# Reshaping a nanobody against the iron donor protein CyaY

The starting design is a nanobody that lies across the β-strands of its target, the iron donor protein CyaY, touching it with all three CDR loops and part of the framework.

Starting nanobody: QWQLVESGGGLVQAGGSLRLSCTASGFTFSLVTMGWYRQTAGNEREWVAFIRSTGRTSYADSVKGRFTISRDNAKNTVYLQMNSLKPEDTAVYYCAATAPEITDDDLRINEYWGQGTPVTVSS

Target: MLRRRLSGSSVSMTNQEYLHLADACLDRVANWLEGLDPEEVDYSTTDGMVSLDFPDGKKFVLNRQSGNSQMWLAAGVRAWHYNWSPESQAWLDDKDQHELYARIAEVVGEKIGRTVTL

In silico complex, binder last:
């Protein structure tokens, strides 16, 4: 009896591939934040998470979510979940397909009151 | 899980000083930002000062130069030293902590609050 694979994507990543891409994503965001003025936004890292801290005590958080092979971003009351797209070589939101780094730059820029690019 | 207990509020004359304390328990995570908000009757809470796990501090413009926030990690306590107090500083002061929460379904950012400690600055 032939079993059909139910998948919305062409090829599933291995867990090792996912962790490599997820940790590279966290590293890229942390390196980007290191280049910003810590009086405007500063950051901490732990166990698969980058936490962004603002002068008014608010936080944004980028976290790997290994159970879904995703990256999760929270900014204020909004949260987004991103899948890796091998075709686009990008993390894309699982609902509207916006790109992760562009969203991070957008929400950080809005918070600190100036345009930044990631 | 999170518990924040404030102390040190009271009545003080303008130009005087007061030191607020907030002891936190239930913290299991170094990414928590702690600090202080204040609120007058009929108004929204406004932030006053924050200290991050890295020790970096921030202050609202209205208190900069007069208030100092600090942290004693051994006691899991944050302090707000309030100097050169003005009648406009009269408010209920709330200790606050901000921390991420990760569930199976979502990532959220939660704010936790103490009960508030009233401060009255008389003319």
């Amino acid at each position: 009896m032939l079993r059909r694979r139910l998948s919305g994507s062409s090829v599933s990543m291995t867990n090792q591939e996912y962790l490599h891409l997820a940790d590279a994503c966290l590293d890229r965001v942390a390196n980007w934040l290191e280049g910003l003025d810590p009086e405007e936004v500063d950051y901490s890292t732990t166990d698969g998470m980058v936490s962004l801290d603002f002068p008014d005590g608010k936080k944004f958080v980028l976290n790997r979510q290994s159970g879904n092979s995703q990256m999760w971003l929270a900014a204020g009351v909004r949260a987004w979940h991103y899948n890796w797209s091998p075709e686009s070589q990008a993390w894309l939101d699982d609902k509207d397909q916006h790109e992760l780094y562009a969203r991070i730059a957008e929400v950080v820029g809005e918070k600190i009151g100036r345009t930044v690019t990631l | 899980q999170w518990q924040l207990v404030e102390s040190g509020g009271g009545l003080v004359q303008a130009g005087g000083s007061l030191r607020l304390s907030c002891t936190a328990s239930g913290f299991t995570f170094s990414l928590v930002t702690m600090g202080w908000y204040r609120q007058t009757a009929g108004n929204e809470r406004e932030w006053v000062a924050f200290i991050r796990s890295t020790g970096r501090t921030s202050y609202a413009d209205s208190v900069k130069g007069r208030f100092t926030i600090s942290r004693d990690n051994a006691k899991n306590t944050v302090y707000l030293q309030m100097n050169s107090l003005k009648p406009e500083d009269t408010a209920v002061y709330y200790c606050a902590a901000t921390a991420p929460e990760i569930t199976d379904d979502d990532l959220r950012i939660n704010e936790y609050w103490g009960q508030g400690t009233p401060v009255t600055v008389s003319s």

Numbering is sequential along each chain, without an antibody scheme, and residues are the nanobody's unless marked as the target's. CDR1 reaches target Lys59, the CDR2 arginines face target Glu39, Asp42 and Asp53, and CDR3 covers target Met49, Val61, Trp72 and Ala74. All structures and outcomes are computed rather than measured, with each effect drawn from a comparison of predicted interfaces. Each trial alters the template, meaning the best design so far.

## 1. What does Arg52Lys + Asp104Pro do?

It is predicted to impair binding severely. In CDR2, Arg52 rests against target Asp42 and Asp53, while lysine keeps only Asp53. Arg56 loses its salt bridge to target Glu39, and Ser58 lets go of target Pro55. CDR3 position 104 stays peripheral, so the loss of arginine's broad charged tip is the likelier cause.

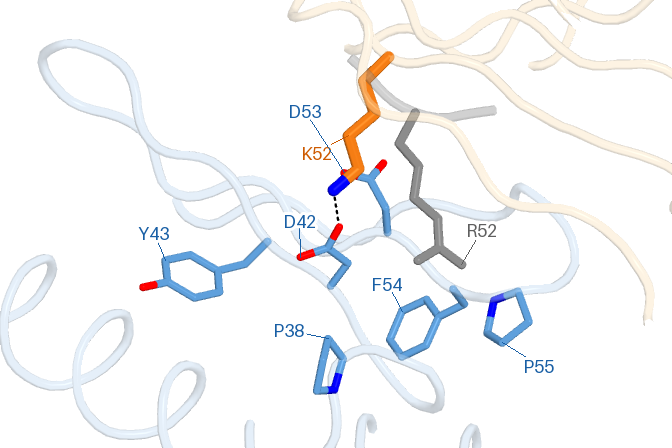
Arg52Lys near target Asp42 and Asp53, with the old side chain gray, the new one orange and target residues blue. These views use one predicted model apiece and draw its polar contacts as dashes; the discussion ignores those that don't recur across predictions.

## 2. How does Asp104Pro + Asn110Asp fare?

This CDR3 pair is far inferior by the score, and the nanobody cannot be placed reliably. Asp104 only grazes target Gln65 and Trp72, and Asn110 has no stable partner, so the contacts do not explain the drop.

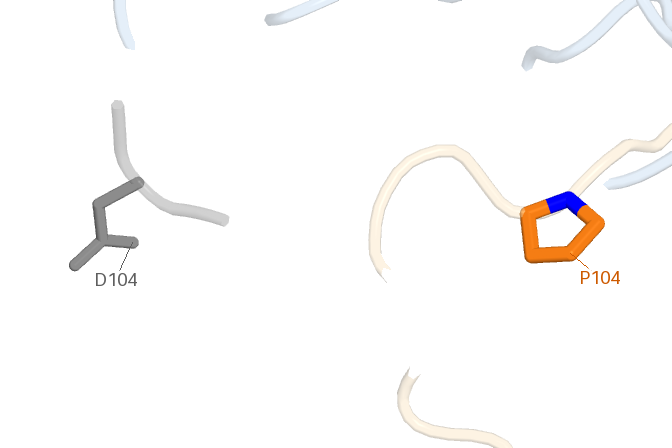
Asp104Pro overlaid on the template's pose, with no target residue close enough to draw.

## 3. What comes of Leu31Lys + Val32Asp + Asp104Pro?

The combination is computed to be highly unfavorable, leaving the binding mode uncertain. In the template's CDR1, Leu31 lies against target Thr46 and its backbone hydrogen-bonds to target Lys59, which Val32 brushes. A new lysine might be repelled there, but no substitution is isolated.

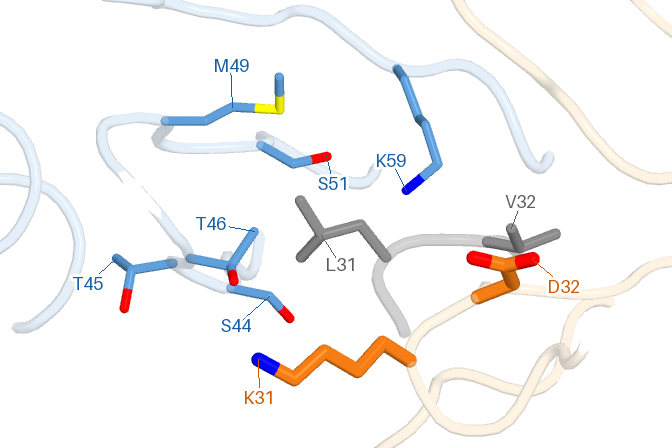
Leu31Lys + Val32Asp overlaid on the template's pose near target Thr46 and Lys59.

## 4. What about Leu31Gly alone?

It is predicted to impair binding greatly, and no dependable pose emerges. Glycine removes the side chain that meets target Thr46 and may loosen the backbone that bonds to target Lys59.

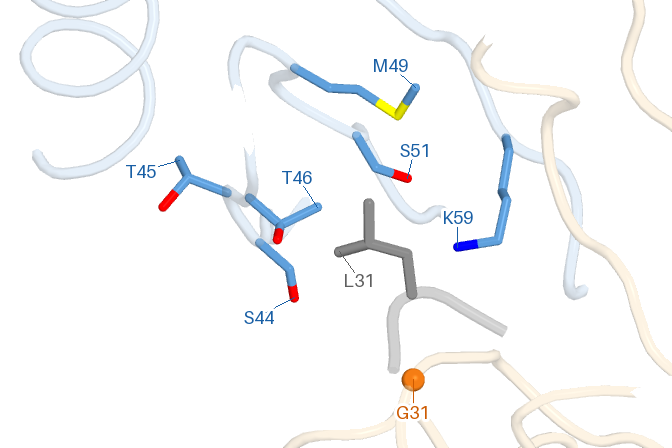
Leu31Gly overlaid on the template's pose near target Thr46, Met49 and Lys59.

## 5. How does Phe29Thr compare?

It is superior by the score and becomes the template. Neither side chain at this CDR1 position touches the target consistently. The smaller, more polar threonine may help the loop settle, but direct contacts give no explanation.

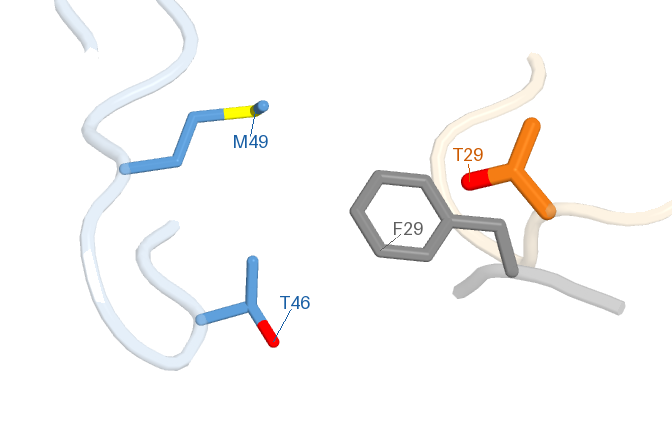
Phe29Thr with target Thr46 and Met49.

## 6. What follows from Asp104Pro + Leu107Thr?

The pair is computed to be about neutral, so the template stays. In CDR3, Leu107 nestles against target Val61, Trp72, Leu73 and Ala74. Threonine keeps target Val61 and Ala74 and hydrogen-bonds to target Asn63. Position 104 loses a backbone bond to target Gln65, while Asp106 gains a bond to target His81. The new polar contacts may offset the losses.

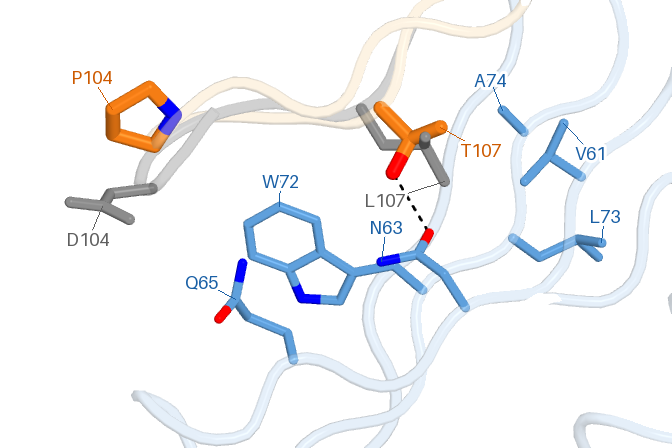
Asp104Pro + Leu107Thr with target Val61, Asn63, Gln65 and Trp72.

## 7. What is the effect of Thr33His + Arg52His?

It is computed to be strongly unfavorable, with no trustworthy placement. In the template, CDR1's Thr33 touches target Gly57 and hydrogen-bonds to target Lys59, while Arg52 bonds to the backbone of target Asp53. Histidine may be too bulky for the first site, or too short and weakly charged for the second.

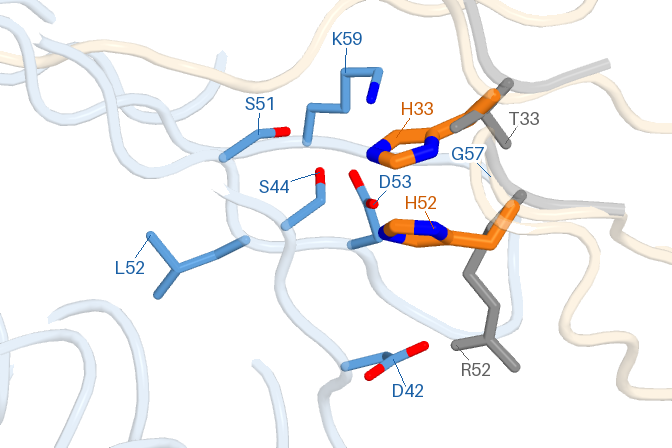
Thr33His + Arg52His overlaid on the template's pose near target Asp53, Gly57 and Lys59.

## 8. Where does Thr33Ser + Phe50Trp + Arg56Lys land?

This variant is inferior by the score. In CDR2, Trp50 retains the contacts with target Asp56 and Gly57, and Lys56 retains the salt bridge to target Asp42. Ser33, lacking threonine's methyl group, only skims target Gly57 and Lys59 and loses the hydrogen bond, which may contribute to the decline.

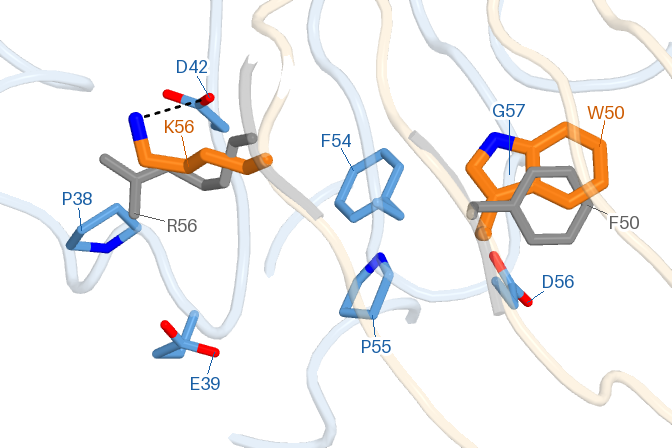
Phe50Trp + Arg56Lys with target Asp42, Asp56 and Gly57.

## 9. What happens with Arg52Phe + Thr98Asp?

The pair is predicted to impair binding sharply, and the pose becomes uncertain. Phenylalanine offers no charge to target Asp42 and Asp53. In CDR3, aspartate removes the Thr98 hydroxyl, the likely donor in a hydrogen bond to the backbone of target Gly57. Either loss could be responsible.

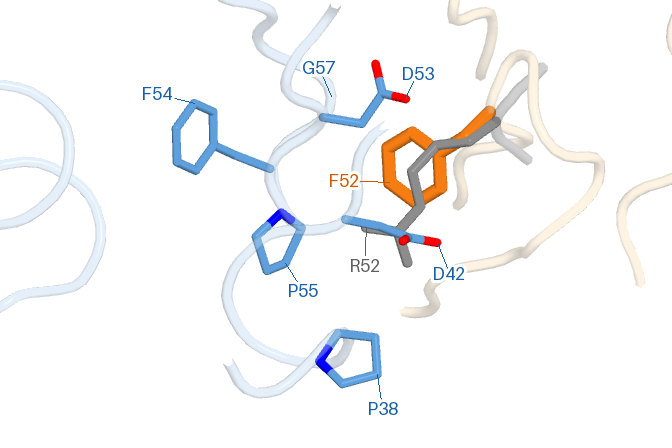
Arg52Phe with target Asp42, Asp53 and Phe54.

## 10. How does Thr54Ser + Asp104Pro turn out?

It is computed to be unfavorable. CDR2 position 54 keeps its hydrogen bond to target Asp42, but position 104 loses its bond to target Gln65. Framework Tyr37 also loses a bond to the backbone of target Asp56, and CDR3 packing thins. The cost may be spread across these changes.

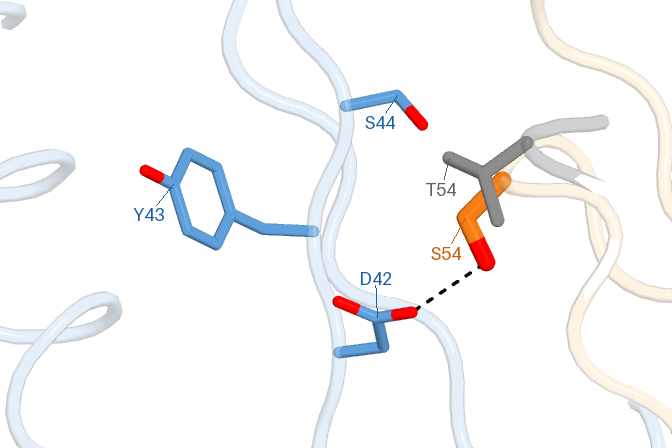
Thr54Ser with target Asp42, Tyr43 and Ser44.

## 11. What does Arg52Leu + Leu107Val yield?

The result is far inferior by the score. Leu52 still touches target Asp42 and Asp53, but without the charge or the hydrogen bond. The shorter Val107 no longer reaches target Val61 or Leu73. Thr54 and Ser58 lose hydrogen bonds too, suggesting that both CDR2 and CDR3 loosen.

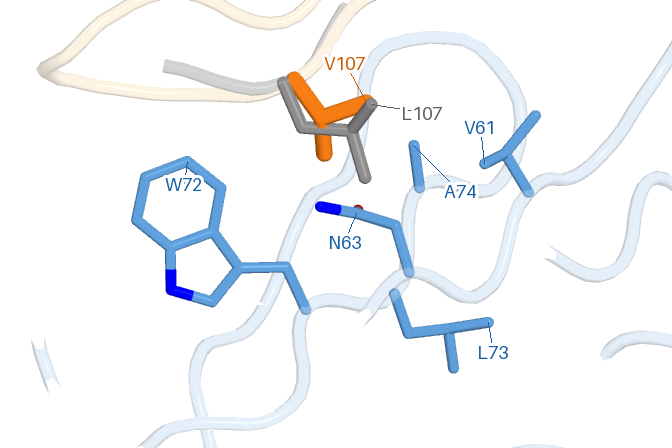
Leu107Val with target Val61, Trp72, Leu73 and Ala74.

## 12. What about Arg52Tyr + Ser53Met + Asp106Glu?

Together they are predicted to impair binding heavily, and no reliable complex results. In the template, Ser53 makes only glancing contact with target Ser44, Asp53 and Lys59, as Asp106 does with target Trp72. Removing arginine from the acidic patch is a plausible cause, though methionine could also crowd the interface.

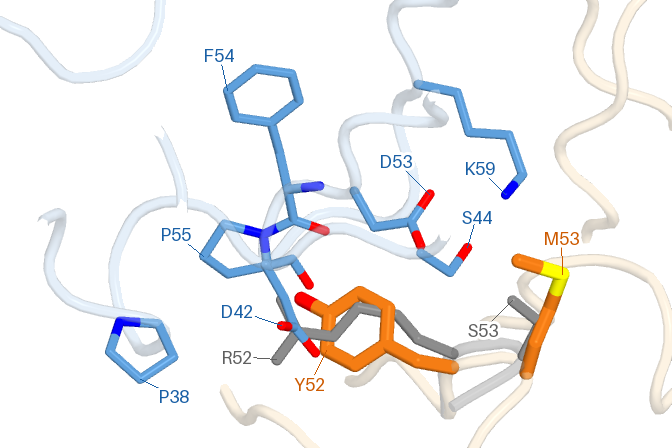
Arg52Tyr + Ser53Met overlaid on the template's pose near target Asp42, Ser44 and Asp53.

## 13. How does Val32Ser + Asp104Pro fare?

This pair is predicted to improve binding and is carried into the template. Val32 has no lasting contact, whereas serine hydrogen-bonds to target Lys59. Meanwhile Leu31 loses its bond to that lysine, Arg52 eases off target Asp42, and Pro104 merely brushes target Gln65, Asn68 and Trp72. Serine's new bond may explain the gain, but neither substitution is tested alone.

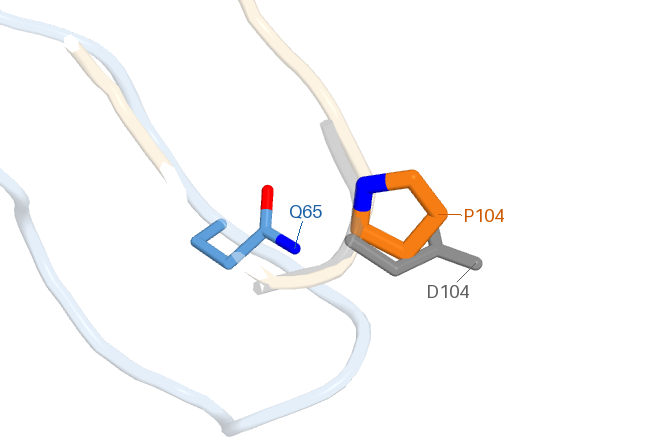
Asp104Pro with target Gln65.

## 14. What comes of Thr33Asp + Arg52Tyr + Arg56Val?

The set is computed to be very unfavorable, and the nanobody's position is unresolved. Valine cannot form Arg56's salt bridges to target Glu39 and Asp42, and tyrosine removes the charge beside target Asp53. Aspartate replaces the threonine at target Gly57 and Lys59. This shift toward negative charge probably suits the acidic patch poorly.

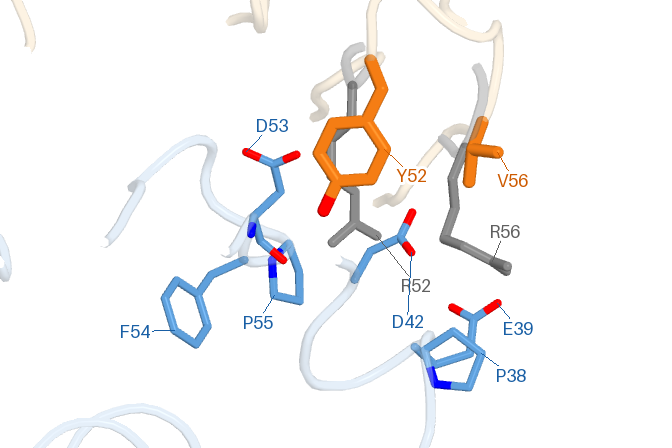
Arg52Tyr + Arg56Val overlaid on the template's pose near target Glu39, Asp42 and Asp53.

## 15. How does Ser53Met + Leu107Thr compare?

It is greatly inferior by the score. The nanobody shifts, and neither new residue holds a contact, so position 107 gives up the hydrophobic patch around target Val61. Threonine is tolerated in trial 6, which casts suspicion on the bulky methionine, although the template differs.

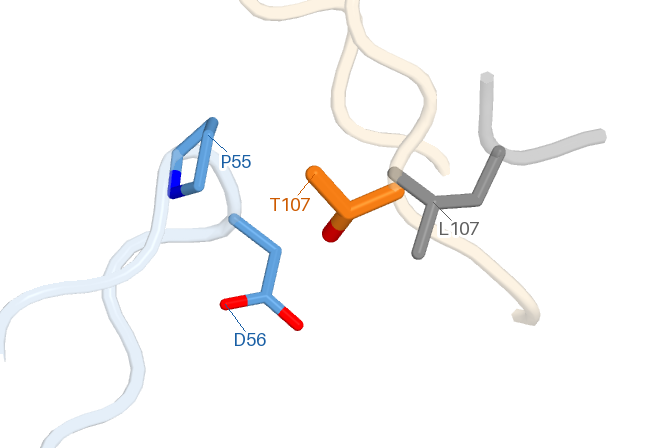
Leu107Thr near target Pro55 and Asp56, with the old nanobody overlaid on the new pose.

## 16. What does Ser32Asp + Asp106Gly + Ile109Val do?

The combination is computed to be favorable and becomes the template. Asp32 turns the hydrogen bond to target Lys59 into a salt bridge, despite the like charge of nearby target Asp53. In CDR3, Gly106 still grazes target Trp72, while Val109 keeps target Lys59 but releases target Val61 and Ala74. Arg52 gains a salt bridge to target Asp42 and a hydrogen bond to target Ser44. Better charge pairing may outweigh the lost packing, though no single substitution can be credited.

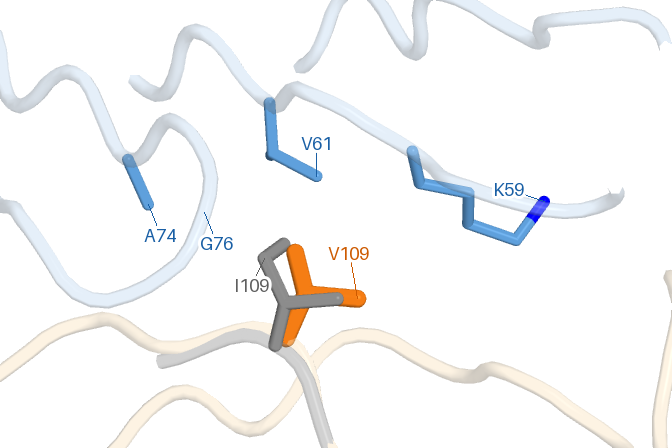
Ile109Val with target Lys59, Val61 and Ala74.

## Which design comes out best?

The design from trial 16 is far superior to the start by the score, and its interface is confidently predicted. It carries Phe29Thr + Val32Asp + Asp104Pro + Asp106Gly + Ile109Val.

Final nanobody: QWQLVESGGGLVQAGGSLRLSCTASGFTTSLDTMGWYRQTAGNEREWVAFIRSTGRTSYADSVKGRFTISRDNAKNTVYLQMNSLKPEDTAVYYCAATAPEITPDGLRVNEYWGQGTPVTVSS

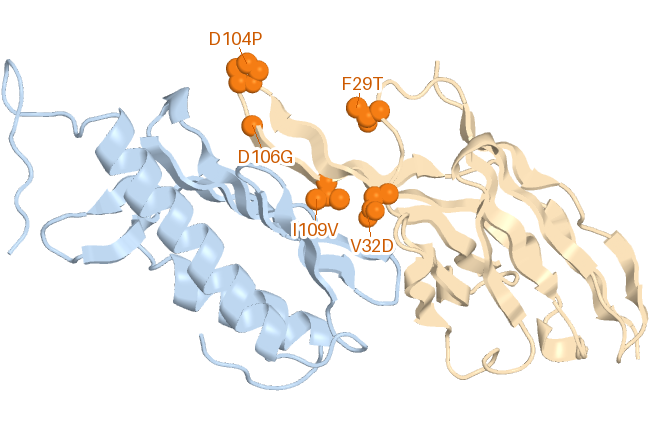
The final complex, with the target pale blue, the nanobody pale orange and side chains that differ from the start as orange spheres.

## What does CyaY want from a binder?

The predictions favor arginines at 52 and 56 against the acidic patch around target Asp42. Near target Lys59 they favor aspartate or serine at 32 and threonines at 33 and 98, with Glu111 pairing with target Lys58. Aromatic Trp47 and Phe50 cover the target's Pro55 to Gly57 stretch, whose backbone hydrogen-bonds to Tyr37 and Ser58. Nonpolar Pro100 and Ile102 meet target Met49, and Leu107 spans the patch around target Val61 and Trp72.

The predictions disfavor glycine at 31 and every variant lacking Arg52. Replacing Thr33 or putting methionine at 53 also looks risky, although these, like the Arg52 substitutions, are seen only in combinations.